Biochemist: The target is a WYL domain-containing protein: MYQKFVQAINQKKLVLLKFDSYEKGVISRTCVPFDFGPSRKYKDGQDRYHFYDLDSPSSNHNLSILPSQIIDIKILDKSFEPKNYVTWNPIRWFLKRDWGAYS

The starting nanobody is: QVQLQESGGGLVQPGGSLRLSCAASGRTLSDYKVSWFRQAPGKEREFVAVALLSSGSAFYADSVQGRFTVSRDDAKNTVYLQMNSLKPEDTAVYYCAISDISRPVGYPDYWGQGTQVTVSS

Predicted complex (target, then binder):
């Protein structure tokens, strides 16, 4: 799971994430893999997987989930360009990556 | 280059049903997420439902969950919105829209022209 997530980040590939949502049960979402580490939203200090959720109809695309919530991560045969999803400055990642200007 | 045409709108009584169609030319809909949005007079456009790329996968706004169903007919290059148990608050212009796999559902690439649905006694 962790190794696949890191691989997708390094390869700049979309993922199909299957997870147990607290509100919606087991669902799948097409995502950009972002990072693994503590969340700014949840103040419990626990590491989460962070994604950009492409299948959410909401204007808030951030999806941060505990490892225990993940059922499967499938790397898709579709690349992404980080510039289309990383819209903030300064950029601070827990996981190192080579995303050029968005590293 | 992509043209989307909604059809099937009309006037219906509360509790009734309607099926909207979204037909496409210039693109194969099975390659896209296909969304339905609606806009009531004086209100902002809102998400209704999406048919995702995974077979049978869909998501719905809370206000329509259990009443509306999206489906695909790839042979006709068409997506349907089945609307059951219609309420006056479902009155709106309904739009279909499409998004590539890497495009967020909320920011579609292409929009249809819209079809009016009126739920009134």
């Amino acid at each position: 799971m962790y190794q696949k997530f890191v691989q997708a980040i390094n390869q700049k590939k979309l993922v199909l994430l299957k997870f147990d949502s607290y509100e919606k049960g087991v669902i799948s979402r097409t995502c950009v893999p972002f990072d693994f580490g503590p969340s700014r939203k949840y103040k419990d200090g626990q590491d989460r997987y962070h994604f950009y959720d492409l299948d959410s109809p909401s204007s808030n695309h951030n999806l941060s989930i505990l490892p225990s919530q993940i059922i499967d991560i499938k790397i898709l045969d579709k690349s992404f360009e980080p510039k289309n999803y990383v819209t903030w400055n300064p950029i601070r990642w827990f996981l190192k990556r080579d995303w050029g200007a968005y590293s | 280059q992509v043209q989307l045409q909604e059809s099937g709108g009309g006037l219906v009584q509360p509790g009734g049903s309607l099926r909207l169609s979204c037909a496409a030319s210039g693109r194969t809909l099975s390659d896209y997420k296909v969304s339905w949005f609606r806009q009531a007079p004086g209100k902002e456009r809102e998400f209704v439902a999406v048919a995702l790329l995974s077979s049978g996968s869909a998501f719905y706004a809370d206000s329509v969950q259990g009443r509306f169903t999206v489906s695909r007919d790839d042979a006709k290059n068409t997506v349907y919105l089945q609307m059951n148990s219609l309420k006056p608050e479902d009155t709106a212009v309904y739009y279909c829209a499409i998004s590539d796999i890497s495009r967020p559902v909320g920011y579609p690439d292409y929009w249809g022209q819209g079809t009016q649905v009126t739920v009134s006694s």

Structural biologist: Every structure and binding outcome here comes from prediction, with nothing measured.

Biochemist: Numbering sequentially along each chain, the first candidate changes binder Pro104 to Leu and Tyr107 to Arg, both in CDR3. The proline rests against target Tyr52, Leu54 and His61, while the tyrosine grazes target Ser59 and His61. Is it a predicted improvement over the start?

Structural biologist: No, it's a large step backward. No reliable binding arrangement emerges. Proline may hold the loop in shape, but either substitution could be responsible.

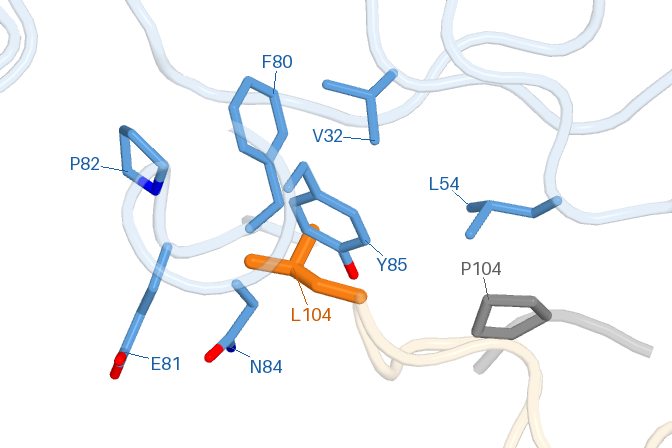
Pro104 to Leu, overlaid on the earlier pose near target Leu54 and Tyr85, with the old side chain gray, the new orange and target residues blue. Each close-up shows one of several predicted models, with close polar atoms joined by dashes; the description keeps to bonds found in a majority of the models.

Biochemist: Next come Lys33 to Tyr in CDR1 and Asp100 to Glu in CDR3. The lysine forms a salt bridge with target Asp55 and hydrogen-bonds to the backbone of target Leu54; the aspartate brushes target Lys78. Before I order this, is it predicted to hurt binding?

Structural biologist: Yes, predicted binding suffers badly, and the nanobody cannot be placed confidently. Losing the positive charge beside target Asp55 is a plausible cause.

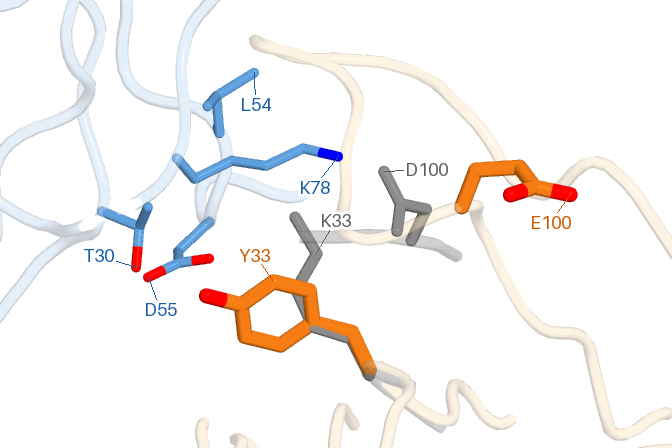
Lys33 to Tyr and Asp100 to Glu, overlaid on the earlier pose near target Asp55 and Lys78.

Biochemist: In CDR3, Ile101 lies against target Leu14, Thr30 and Lys78, and the backbone of Ser102 hydrogen-bonds to target Tyr85. Would Ile101 to Met with Ser102 to Phe bind any differently?

Structural biologist: Yes, far more weakly in the prediction, with no dependable pose. Flexible methionine may fit that patch less well than branched isoleucine, though the phenylalanine could also contribute.

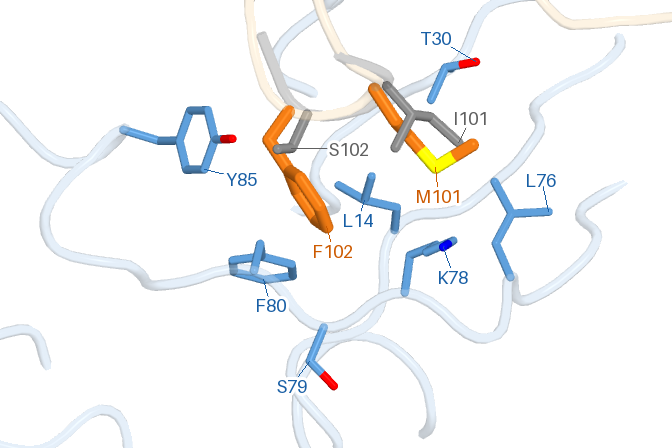
Ile101 to Met and Ser102 to Phe, with target Leu14, Thr30, Lys78 and Tyr85.

Biochemist: Another candidate pairs Ser102 to Tyr with Gly106 to Ser. The old serine offers that backbone bond, and the glycine skims target Ser56 and Pro57. Does this help or hurt?

Structural biologist: It helps predicted binding and becomes the incumbent, the design we build on. Binder Tyr102 keeps the bond to target Tyr85, nestles against target Leu14, Lys78, Ser79 and Phe80, and hydrogen-bonds to the backbone of that Ser79. Binder Ser106 meets target Pro57 and hydrogen-bonds to target His61. The ring probably covers nonpolar surface while both hydroxyls add anchors, so the credit may be shared.

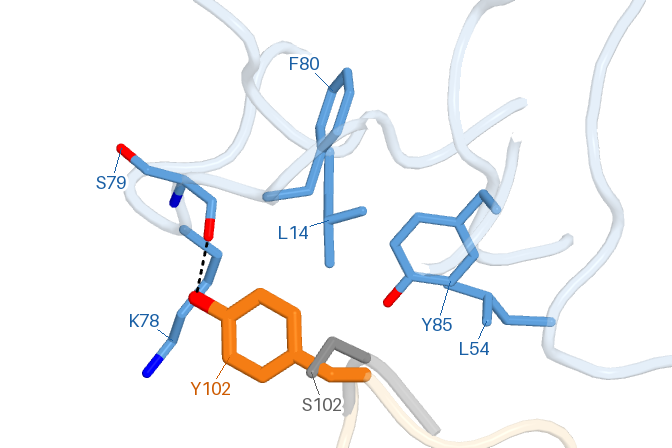
Ser102 to Tyr, with target Leu14, Lys78, Ser79, Phe80 and Tyr85.

Biochemist: Ser54 in CDR2 lightly touches target Leu16 and Ser28. Val105 in CDR3 bonds backbone to backbone with target Leu54 and contacts target Asp55 and Pro57. Is Ser54 to Asp with Val105 to Asp an improvement over the incumbent?

Structural biologist: No, it's a major predicted setback, without a convincing complex. A carboxylate at binder position 105 might repel target Asp55 and sacrifice nonpolar contact.

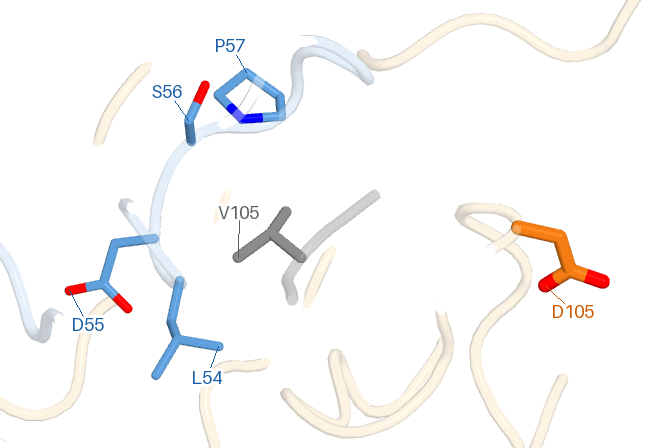
Val105 to Asp, overlaid on the earlier pose near target Leu54, Asp55 and Pro57.

Biochemist: Now take Leu52 to Arg in CDR2 and Tyr102 to Asn. The leucine leans on target Asp55, and the tyrosine covers the patch around target Leu14 and Phe80. Before this goes on the order sheet, does it hurt?

Structural biologist: Yes, modelled binding falls sharply and the placement is uncertain. Arginine could complement aspartate but may be too bulky here, while asparagine cannot replace an aromatic ring's surface.

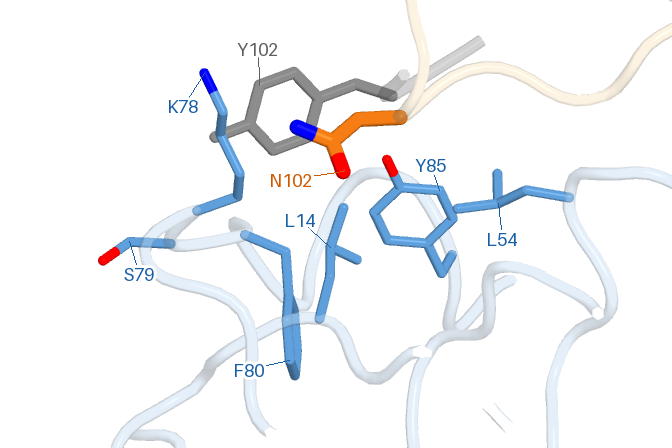
Tyr102 to Asn, overlaid on the earlier pose near target Leu14, Ser79 and Phe80.

Biochemist: What about Tyr102 to Gly with Pro104 to Ile? The tyrosine occupies that same patch, and the proline now touches target Leu54 and His61. Would binding differ from the incumbent's?

Structural biologist: Yes, it's expected to be much weaker, and no trustworthy pose appears. Adding glycine while removing proline may loosen CDR3, on top of losing the ring's contacts.

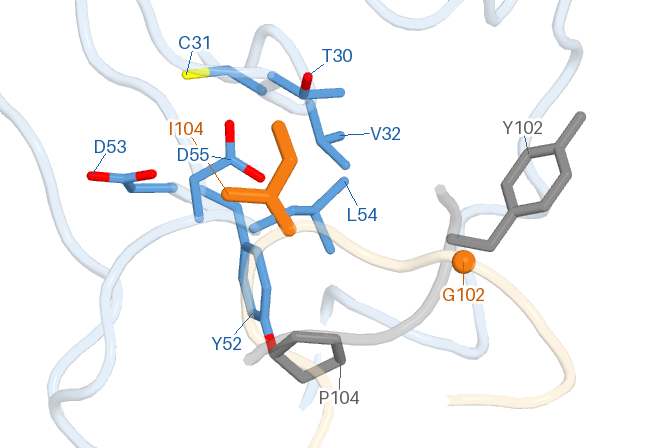
Tyr102 to Gly and Pro104 to Ile, overlaid on the earlier pose near target Tyr52 and Leu54.

Biochemist: Binder Ser54 only brushes target Leu16 and Ser28, and binder Tyr107 now has no consistent partner. Does Ser54 to Thr with Tyr107 to Phe help or hurt?

Structural biologist: It helps in the prediction, and both substitutions enter the incumbent. Binder Phe107 settles against target His61, while Thr54 just grazes target Leu16. Dropping the hydroxyl may let the ring sit better against histidine, although this pair doesn't isolate that effect.

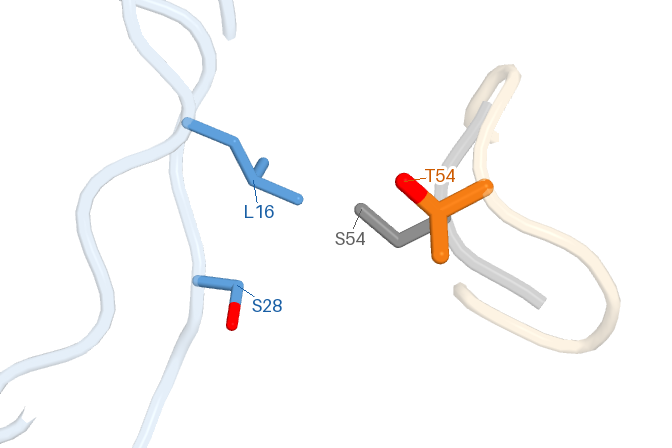
Ser54 to Thr, with target Leu16 and Ser28.

Biochemist: Then consider Tyr102 to Lys and Phe107 to Tyr, changing the rings that contact the target's Leu14 patch and His61, respectively. Is this candidate an improvement?

Structural biologist: No, it's predicted to be far worse, with no secure docking. Earlier designs accommodate Tyr107, so suspicion falls on the lysine, which removes a ring and brings positive charge near target Lys78.

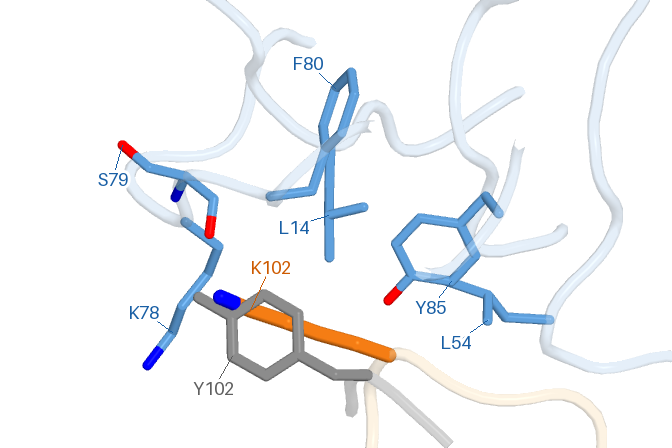
Tyr102 to Lys, overlaid on the earlier pose near target Leu14, Lys78 and Phe80.

Biochemist: Suppose I order Tyr102 to Ser with Pro104 to Ile, replacing the ring beside target Phe80 and the proline against target Leu54 and His61. Should I expect binding to suffer?

Structural biologist: Yes, severely, according to the prediction, which leaves the pose unresolved. The starting design docks with Ser102, so replacing the proline probably adds to the cost of losing tyrosine.

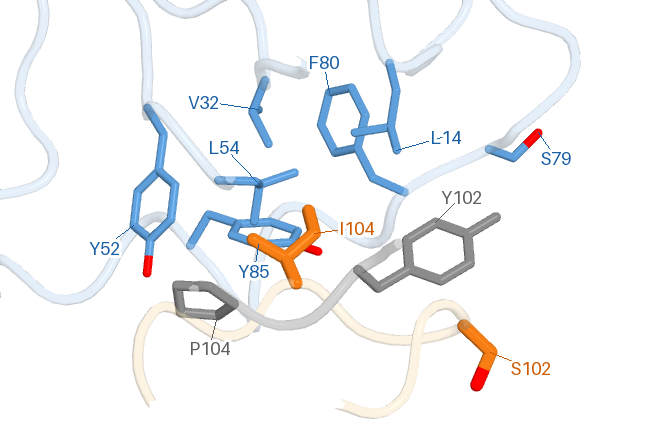
Tyr102 to Ser and Pro104 to Ile, overlaid on the earlier pose near target Leu14, Leu54 and Phe80.

Biochemist: Would Tyr102 to Gly with Phe107 to Asn change binding? These again replace the rings on the target's Leu14 patch and His61.

Structural biologist: Yes, computed binding is weaker. Binder Gly102 retains the backbone bond to target Tyr85 but loses the side-chain contacts, and Asn107 finds no lasting partner. Lost packing likely explains the decline. Since a pose survives with glycine here, the larger drop with Gly102 and Ile104 together again points toward the proline's importance.

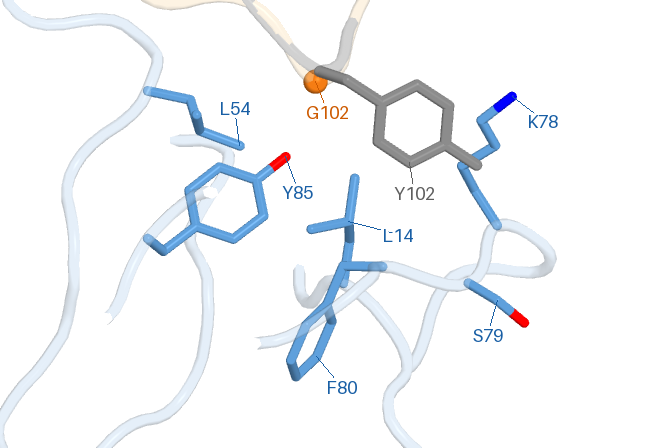
Tyr102 to Gly, with target Leu14, Phe80 and Tyr85.

Biochemist: Next are Ile101 to Met and Val105 to Tyr. The isoleucine contacts target Leu14, Thr30 and Lys78; the valine sits against target Asp55 and Pro57, its backbone bonded to target Leu54. Help or hurt?

Structural biologist: They hurt predicted binding greatly, leaving no credible pose. Tyrosine may crowd the close backbone pairing. Methionine has now appeared in two poor candidates, but never alone.

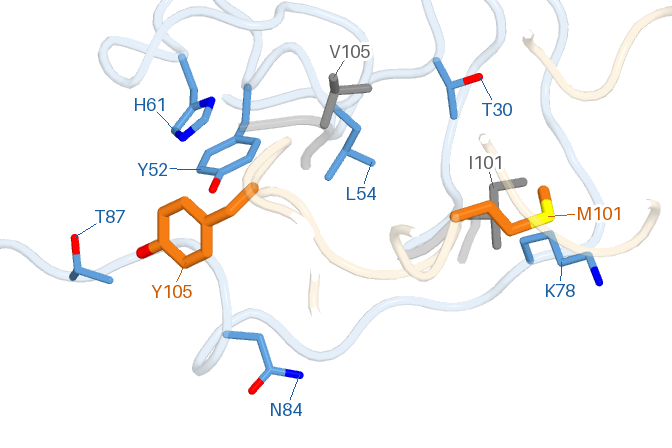
Ile101 to Met and Val105 to Tyr, overlaid on the earlier pose near target Thr30, Leu54 and His61.

Biochemist: In CDR2, Leu52 contacts target Asp55 and Thr54 hardly reaches target Leu16. Does Leu52 to Val with Thr54 to Ser improve on the incumbent?

Structural biologist: Yes, it's a predicted improvement, and both are carried forward. Binder Val52 still contacts target Asp55, while the restored Ser54 has no stable contact. Binder Ser55 gains contact with target Leu16, and binder Phe59 loses one with target Lys24. Smaller side chains may let CDR2 settle differently, but the contacts don't clearly explain the gain.

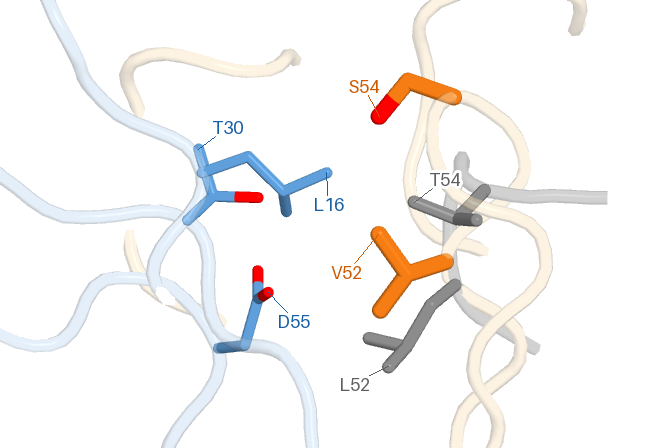
Leu52 to Val and Thr54 to Ser, with target Leu16, Thr30 and Asp55.

Biochemist: Phe59 in CDR2 lies on target Ile27 and Arg29, and binder Val105 still pairs with the backbone of target Leu54. Would Phe59 to Tyr with Val105 to Ile bind any differently?

Structural biologist: Yes, much more weakly, as modelled. Binder Tyr59 keeps the ring's contacts and adds a hydrogen bond to the backbone of target Ser28. Binder Ile105 still touches target Asp55 and Pro57, but the backbone bond to target Leu54 disappears. One extra carbon may push the backbones apart, a loss the new bond apparently cannot offset.

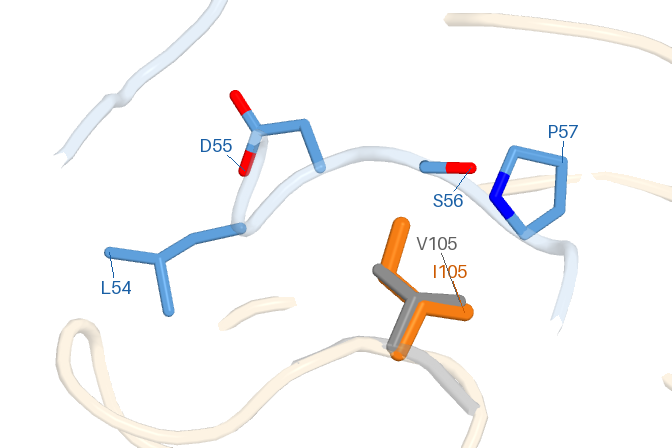
Val105 to Ile, with target Leu54, Asp55 and Pro57.

Biochemist: Consider Phe59 to Trp and Pro104 to Glu. The phenylalanine meets target Ile27 and Arg29, and the proline now rests only on target His61. Before I order them, do they hurt?

Structural biologist: Yes, expected binding drops steeply, with no well-defined complex. Tryptophan may be oversized, and glutamate may remove loop rigidity while adding an awkward charge.

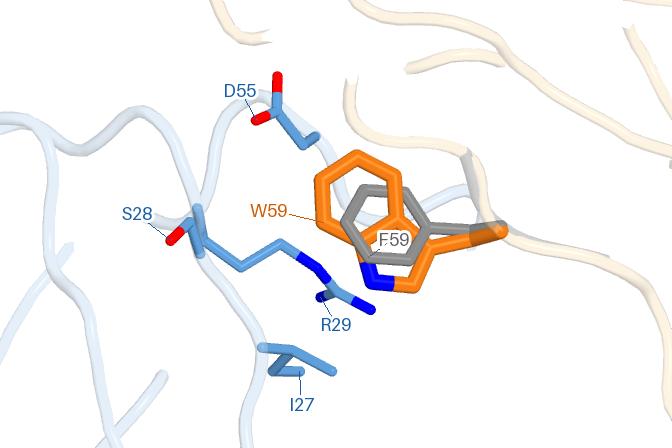
Phe59 to Trp, overlaid on the earlier pose near target Ile27 and Arg29.

Biochemist: Tyr102 to Ser with Pro104 to Ile comes up again on this incumbent, where the tyrosine covers the target's Leu14 patch and the proline touches target His61. Does it help or hurt here?

Structural biologist: It hurts heavily in the prediction, again without a reliable pose. The altered CDR2 apparently cannot compensate for losing these CDR3 residues.

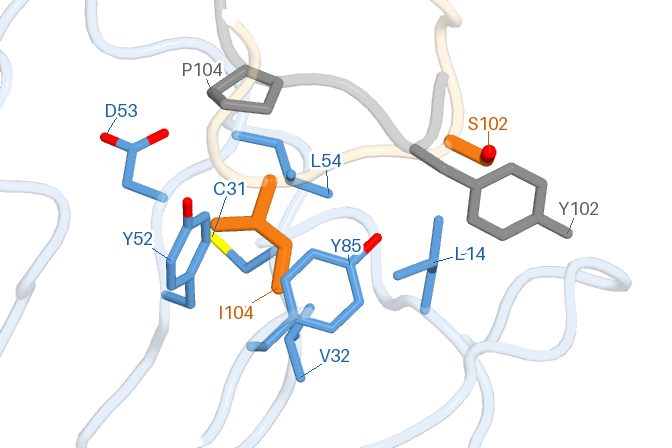
Tyr102 to Ser and Pro104 to Ile, overlaid on the earlier pose near target Leu14, Tyr52 and Tyr85.

Biochemist: Which design comes out best overall?

Structural biologist: The incumbent carrying Leu52 to Val, Ser102 to Tyr, Gly106 to Ser and Tyr107 to Phe: QVQLQESGGGLVQPGGSLRLSCAASGRTLSDYKVSWFRQAPGKEREFVAVAVLSSGSAFYADSVQGRFTVSRDDAKNTVYLQMNSLKPEDTAVYYCAISDIYRPVSFPDYWGQGTQVTVSS

It is predicted to bind far better than the start, with a confidently modelled interface.

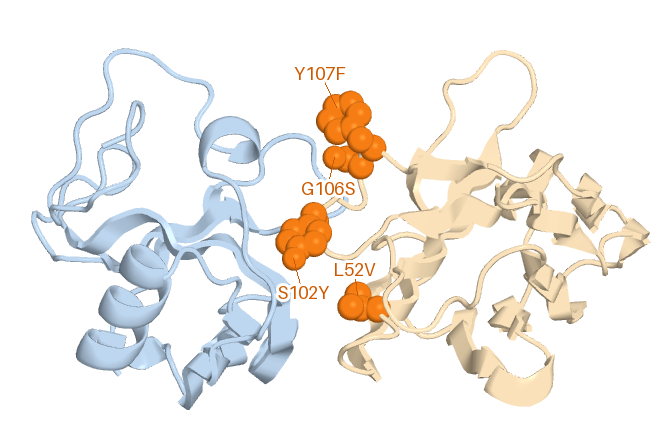
The whole final complex, with the target pale blue, the binder pale orange and side chains that differ from the start as orange spheres.

Biochemist: So what does this target want from a binder?

Structural biologist: The predictions favor a CDR3 that covers two areas. Binder Ile101 and Tyr102 supply branched and aromatic surface around target Leu14 and Lys78, with the tyrosine also bonding to target Ser79. Along the target's stretch from Leu54 to His61, they favor the binder's rigid Pro104, compact Val105 with its backbone bond, small polar Ser106 and probably Phe107, although that ring's contact doesn't persist in the final model.

Around this core, binder Lys33 and Asp31 pair with the opposite charges of target Asp55 and Lys78. Binder Val52 sits against target Asp55, framework Phe47 against target Pro57, and binder Phe59 against target Ile27 and Arg29.

The predictions disfavor candidates that remove binder Lys33 or Pro104, strip the ring from position 102, or put extra bulk or negative charge at 105. Because the substitutions all come in pairs, each single-position preference remains an inference.